Designing a nanobody against UPF0235 protein LCC11_36_59

The target was UPF0235 protein LCC11_36_59, from Verrucomicrobiota.

Target sequence: MAELNVRVIPNASRDEIVGWHAGALKIKTAVAPESGKANKAICALLAKHLGLPKRAVSVLRGQTNSQKCLLVEGLSEAELRERLGG

Starting nanobody, numbered sequentially: QVQLQESGGGLVQAGGSLRLSCAASGNTFGINYMGWYRQAPGKEREFVAGIVGVRTSYADSVKGRFTISRDNAKNTVYLQMNSLKPEDTAVYYCAAVDGDERIAYWGQGTQVTVSS

Structure prediction before any mutation:
């Protein structure tokens, strides 16, 4: 199990994992910043990128904040860092 | 909506034991993950232990001393804390994650104080 800090940029032209900035993974999403839909889209994008089931990624903290902490099931902290280049 | 209520915190001497409980109530059908987190004064909230189904995970600092368990019939998760140390002093929070909504619910926390 691992935790992942992200910073979400909404209203982008597409969904994209941008990269690491200041200790958080920057993610763009085309989805408007409604907490439920944007959160689900970000979690699904990250799960697909990591090769994990859709349910493996959830918002642990910051549901309504652009800075969020995600829970990632099925990877260690070291494995998560390796797959995300951080 | 899900409400979480922690209990079992208190003052204990180093080397002692405590058992924390966290009861989930409300619309709990989607709850898959439950976990324990702690926050010491001046520090960020950190992971302690988590459970999904029968799989458990622990922070390195508590492995071998703490045991998480779950009673699904009661929607309750437990943290058995043995061989307590002063550095375990913190407010302990319960979290539950709804796997369908992909959001977390948090309890209000319970204070654990370990005196030397």
């Amino acid at each position: 199990m691992a935790e992942l800090n992200v910073r979400v940029i909404p209203n982008a032209s597409r969904d994209e994992i941008v990269g690491w900035h200041a200790g958080a993974l920057k993610i763009k999403t085309a989805v408007a910043p409604e907490s439920g839909k944007a959160n689900k889209a970000i979690c699904a994008l990250l799960a697909k990128h990591l090769g994990l089931p859709k349910r493996a990624v959830s918002v642990l903290r910051g549901q309504t904040n652009s800075q969020k902490c995600l829970l990632v099931e099925g990877l260690s902290e070291a494995e998560l860092r390796e797959r995300l280049g951080g | 909506q899900v409400q979480l209520q922690e209990s079992g915190g208190g003052l204990v001497q180093a080397g002692g034991s405590l058992r924390l409980s966290c009861a989930a109530s409300g619309n709990t059908f989607g709850i898959n993950y439950m976990g324990w987190y702690r926050q010491a004064p001046g520090k960020e909230r950190e992971f302690v232990a988590g459970i999904v189904g029968v799989r458990t995970s622990y922070a390195d600092s508590v492995k071998g001393r703490f045991t998480i368990s779950r009673d699904n019939a009661k929607n309750t998760v437990y943290l058995q804390m043995n061989s307590l140390k002063p550095e375990d002093t913190a407010v302990y929070y319960c979290a539950a994650v709804d796997g369908d909504e992909r959001i977390a619910y948090w309890g209000q926390g319970t204070q654990v104080t370990v005196s030397s």

Every structure and binding change here was predicted by a computer model, and none was measured.

The first design changed the binder's aspartate 100 to glutamate, in CDR3. Next to the starting design, it was predicted to bind about equally well. Aspartate had grazed the target's Lys40 and Arg55, and the longer glutamate grazed only Lys40. Neither acid formed a salt bridge, and the starting sequence remained the working design.

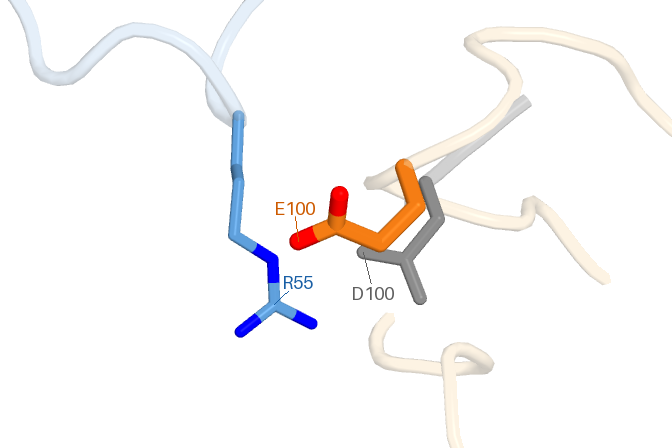
Aspartate 100 to glutamate near the target's Arg55, with the old side chain gray, the new one orange and target residues blue. Only one of the repeated predictions is pictured each time, with dashes for its possible hydrogen bonds; the description keeps to bonds found in a majority of the models.

Then came arginine 102 to asparagine, also in CDR3. In simulations, this variant bound far more favorably and became the working design. Both residues hydrogen-bonded to the target's backbone at Lys54 and Val59 and touched its Ser58. Asparagine gave up packing against Lys54, but added contact with Cys43 and a hydrogen bond to the backbone of Val57. A short, neutral amide probably suited this lysine-flanked site better than a long, positive side chain.

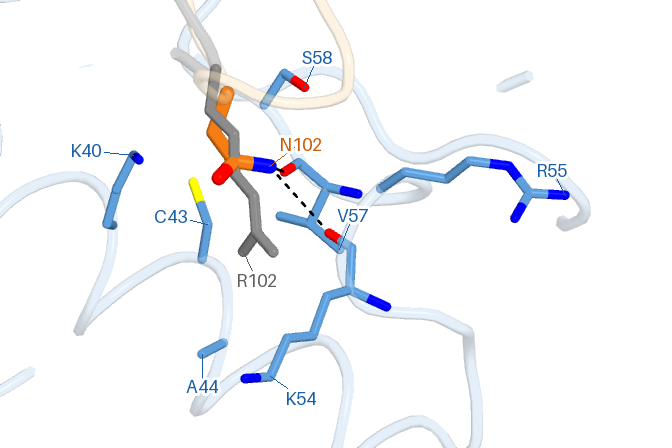
Arginine 102 to asparagine, with the target's Lys40, Cys43, Lys54, Val57 and Ser58.

The next design combined serine 57 to tyrosine, in CDR2, with alanine 104 to arginine, in CDR3. It was expected to bind far less avidly than the working design, and the model could not place it reliably. Serine had only brushed the target's Met1, whereas alanine had touched Leu60 and made backbone hydrogen bonds to Val59 and Gln63. Arginine may have crowded that pairing, but the two mutations could not be separated.

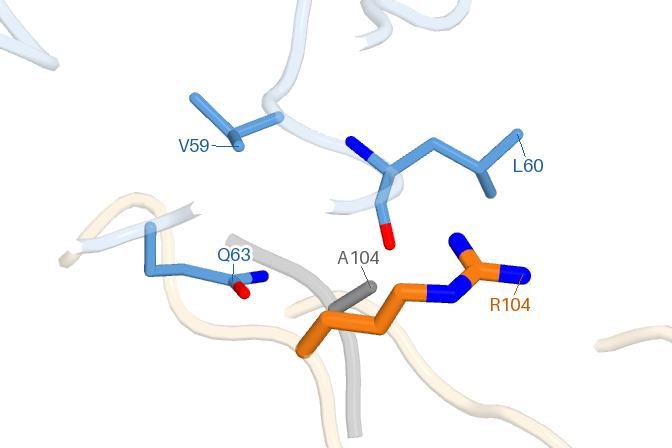
Alanine 104 to arginine, with the target's Val59, Leu60 and Gln63.

With valine 97 to alanine, in CDR3, predicted binding was far worse, and no dependable complex emerged. Valine had made only light contact with the target's Ser58, Leu60 and Leu71. Its branched side chain may have filled space there or supported the binder's loop.

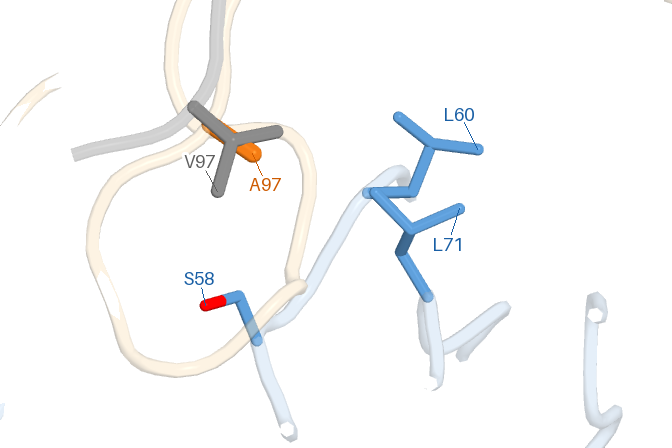
Valine 97 to alanine, overlaid on the earlier pose beside the target's Ser58, Leu60 and Leu71.

Changing tyrosine 33 to tryptophan, in CDR1, gave less favorable binding in simulations. Either ring rested against the target's Met1 and Leu71, and the binder's Tyr37 even gained a hydrogen bond to the target's Glu3. The contacts did not explain the decline.

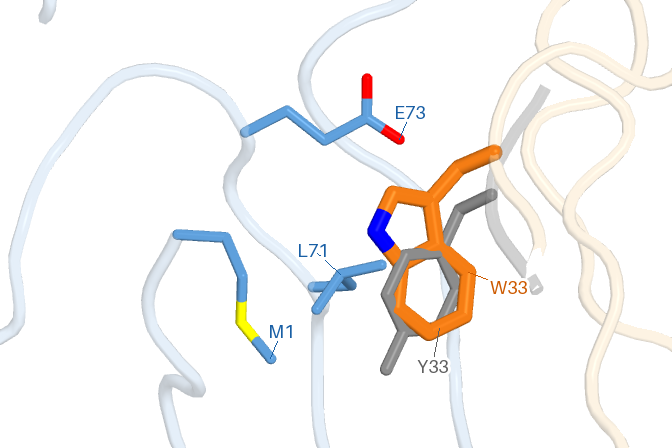
Tyrosine 33 to tryptophan, with the target's Met1, Leu71 and Glu73.

The binder with asparagine 102 to aspartate was expected to bind far less avidly, and its placement was uncertain. Aspartate has nearly the same shape, but lacks the amide hydrogens that asparagine presumably donated to the target's backbone at Lys54 and Val57. A negative charge facing those carbonyl oxygens would be unwelcome.

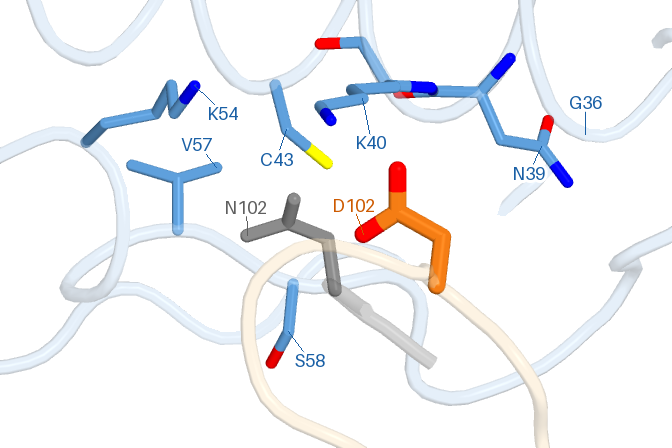
Asparagine 102 to aspartate, with the target's Lys40, Cys43, Lys54, Val57 and Ser58.

Next to the working design, alanine 104 to proline was predicted to bind far worse, with no trustworthy arrangement of the chains. Proline has no backbone amide hydrogen and restricts how the chain bends, so it probably disrupted the pairing with the target's Val59.

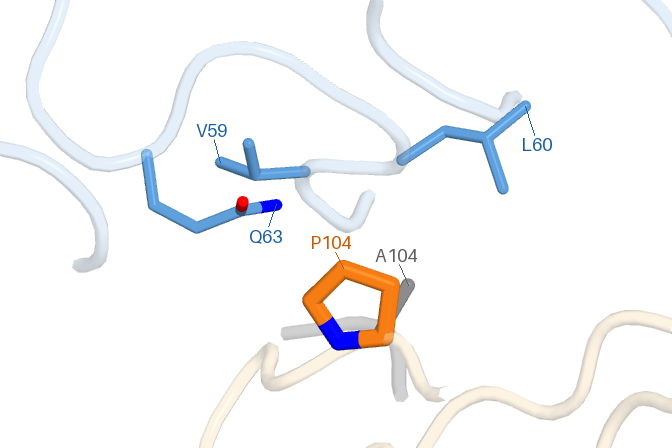
Alanine 104 to proline, with the target's Val59, Leu60 and Gln63.

In simulations, valine 97 to tryptophan bound far less favorably and found no convincing position on the target. Both shrinking and enlarging this side chain had now been costly, suggesting a space of about valine's size near the target's Leu60 and Leu71.

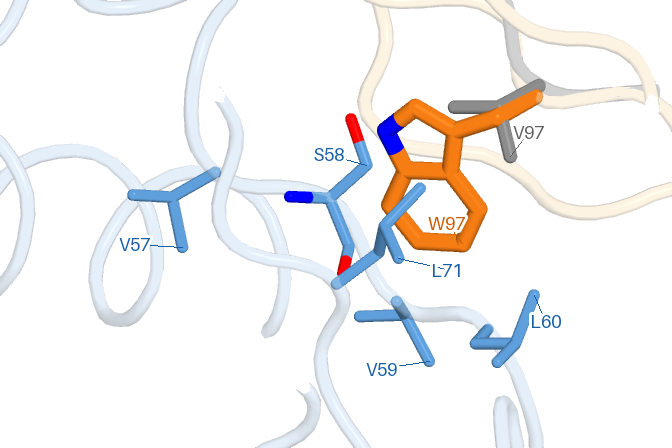
Valine 97 to tryptophan, overlaid on the earlier pose beside the target's Ser58, Leu60 and Leu71.

Another design paired serine 57 to leucine with asparagine 102 to serine, and was expected to bind less avidly. Leucine made fuller contact with the target's Met1. The new serine touched Lys40 and Cys43 and stayed paired with Val59, but lost the hydrogen bonds to Lys54 and Val57. That loss was a plausible cause, although neither mutation was tested alone.

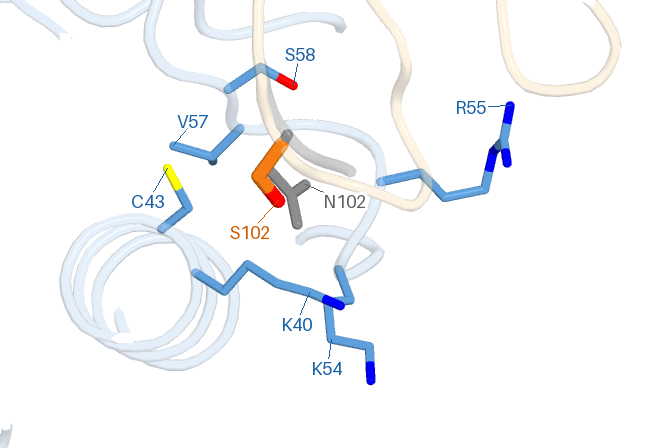
Asparagine 102 to serine, with the target's Lys40, Cys43, Lys54, Val57 and Ser58.

For asparagine 102 to glutamine, the prediction was far worse binding than the working design. Glutamine kept the hydrogen bonds to the target's Lys54, Val57 and Val59, but lost contact with Cys43. Those bonds alone were evidently not enough, and the extra methylene may have spoiled the fit.

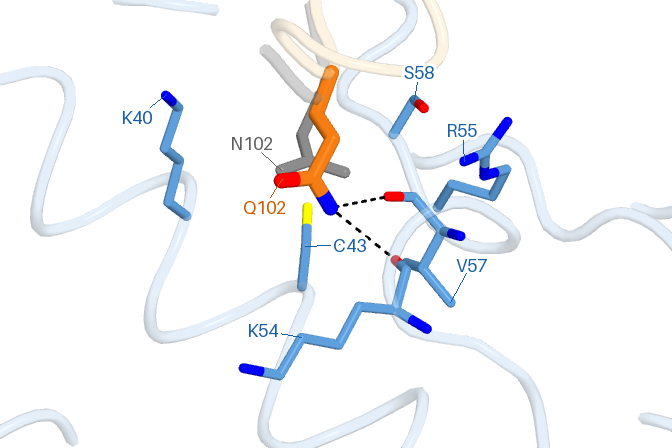
Asparagine 102 to glutamine, with the target's Lys40, Cys43, Lys54, Val57 and Ser58.

Serine 57 to arginine, together with valine 97 to threonine, bound far less favorably in simulations, leaving the complex poorly defined. Arginine would bring a charge near the target's Met1, and threonine would put a hydroxyl near its Leu60 and Leu71. Either could have been responsible, though position 97 had already proved sensitive.

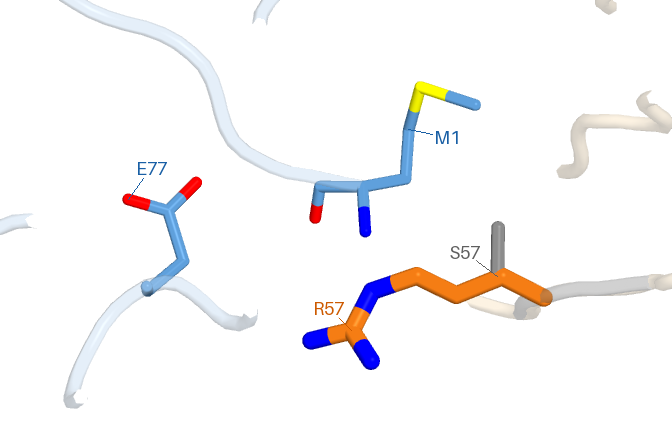
Serine 57 to arginine, overlaid on the earlier pose beside the target's Met1 and Glu77.

The binder with tyrosine 33 to isoleucine and glycine 99 to tyrosine, in CDR3, was expected to bind far less avidly. Isoleucine retained the target's Leu71 but lost Met1. Glycine had skimmed Arg55 and Ser58, and its replacement leaned against Arg55. Meanwhile, the binder's Glu101 lost its salt bridge to Lys40, and its Asn102 lost contact with Ser58. The loop may have shifted, but neither mutation could be singled out.

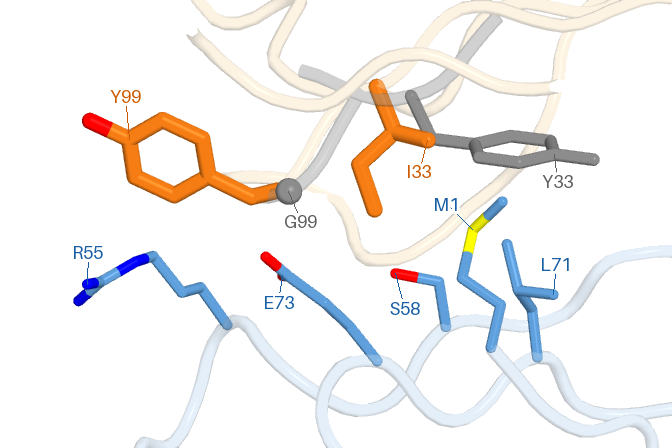
Tyrosine 33 to isoleucine and glycine 99 to tyrosine, with the target's Met1, Arg55, Ser58, Leu71 and Glu73.

Compared with the working design, glutamate 101 to threonine, in CDR3, was predicted to bind far worse, and the model settled on no reliable complex. Short and uncharged, threonine could not replace the salt bridge to the target's Lys40, which appeared to be an important anchor.

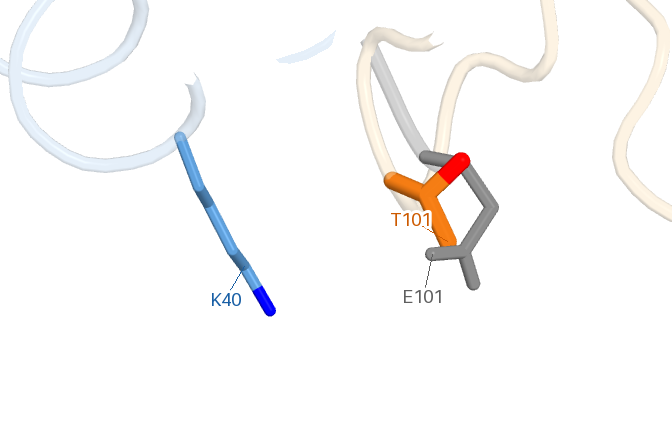
Glutamate 101 to threonine, with the target's Lys40.

In simulations, alanine 104 to isoleucine bound far less favorably, again without a credible placement. A larger hydrophobic group might seem suited to the target's Leu60, but the backbone pairing with Val59 probably left little room for one.

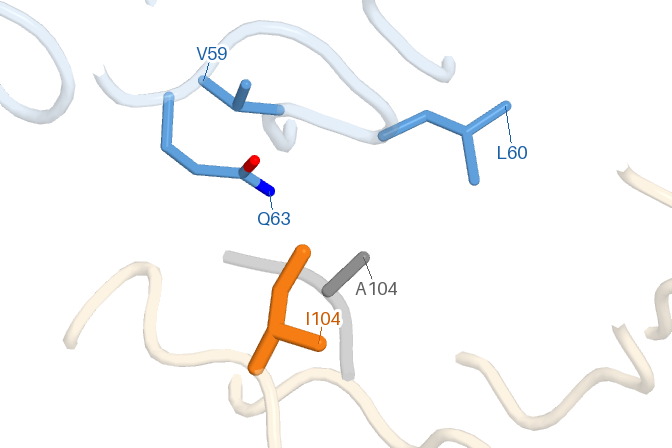
Alanine 104 to isoleucine, with the target's Val59, Leu60 and Gln63.

The next design combined threonine 28 to isoleucine, in CDR1, with serine 57 to tryptophan. It was expected to bind more avidly, and both mutations entered the working design. Position 28 had no lasting target contact before or after, while tryptophan lay against the target's Met1, which serine had scarcely reached. A broad ring against methionine offered a plausible explanation, although the mutations were not tested separately.

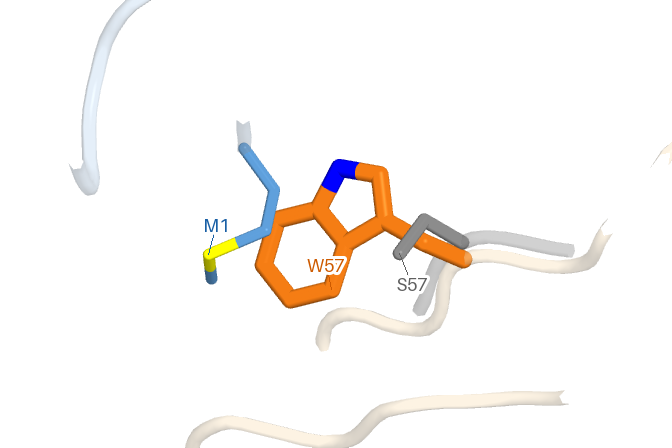
Serine 57 to tryptophan, with the target's Met1.

Next to this new working design, isoleucine 103 to threonine, in CDR3, was predicted to bind better and was kept. Isoleucine had simply rested against the target's Gln63, whereas threonine hydrogen-bonded to it. Matching a polar partner apparently outweighed the loss of contact between the binder's Asn102 and the target's Ser58.

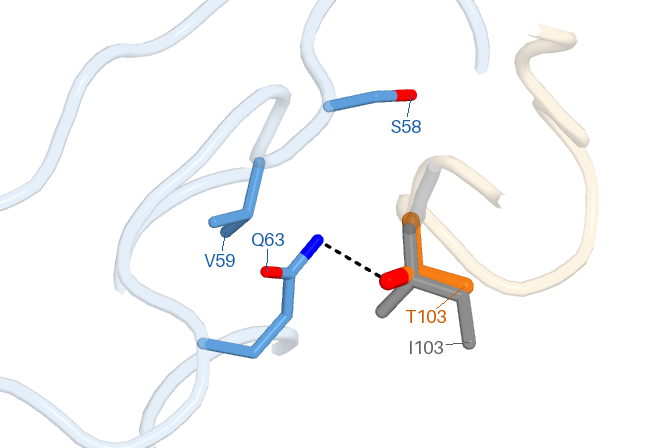
Isoleucine 103 to threonine, with the target's Ser58, Val59 and Gln63.

That design was the best overall, carrying Ile28, Trp57, Asn102 and Thr103. Its interface was modelled with confidence, and its predicted binding was far better than at the start.

Final sequence: QVQLQESGGGLVQAGGSLRLSCAASGNIFGINYMGWYRQAPGKEREFVAGIVGVRTWYADSVKGRFTISRDNAKNTVYLQMNSLKPEDTAVYYCAAVDGDENTAYWGQGTQVTVSS

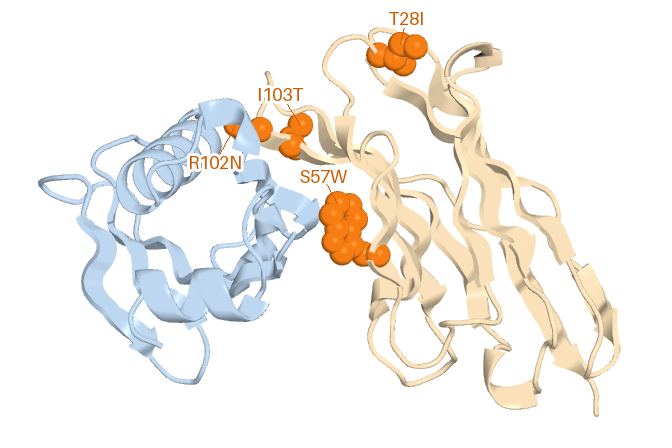
The final complex, with the target pale blue, the binder pale orange and the changed side chains as orange spheres.

For this target, the predictions favored a CDR3 paired with the strand around Val59, through the backbones of the binder's residues 102 and 104. They favored a short, neutral amide at 102, reaching the target's Cys43 and its backbone at Lys54 and Val57, and a small alanine at 104. Alongside these, Glu101 supplied an acid for the target's Lys40, and Thr103 a polar partner for its Gln63.

Around that core, the favored design covered the target's hydrophobic residues, with Tyr33 and Trp57 against Met1, Tyr33 and Val97 against Leu71, and the unvaried framework residues Tyr37 and Trp106 against Leu60. The predictions argued against charge or extra length at 102, bulk or proline at 104, resizing Val97, enlarging Tyr33 and removing the acid at 101.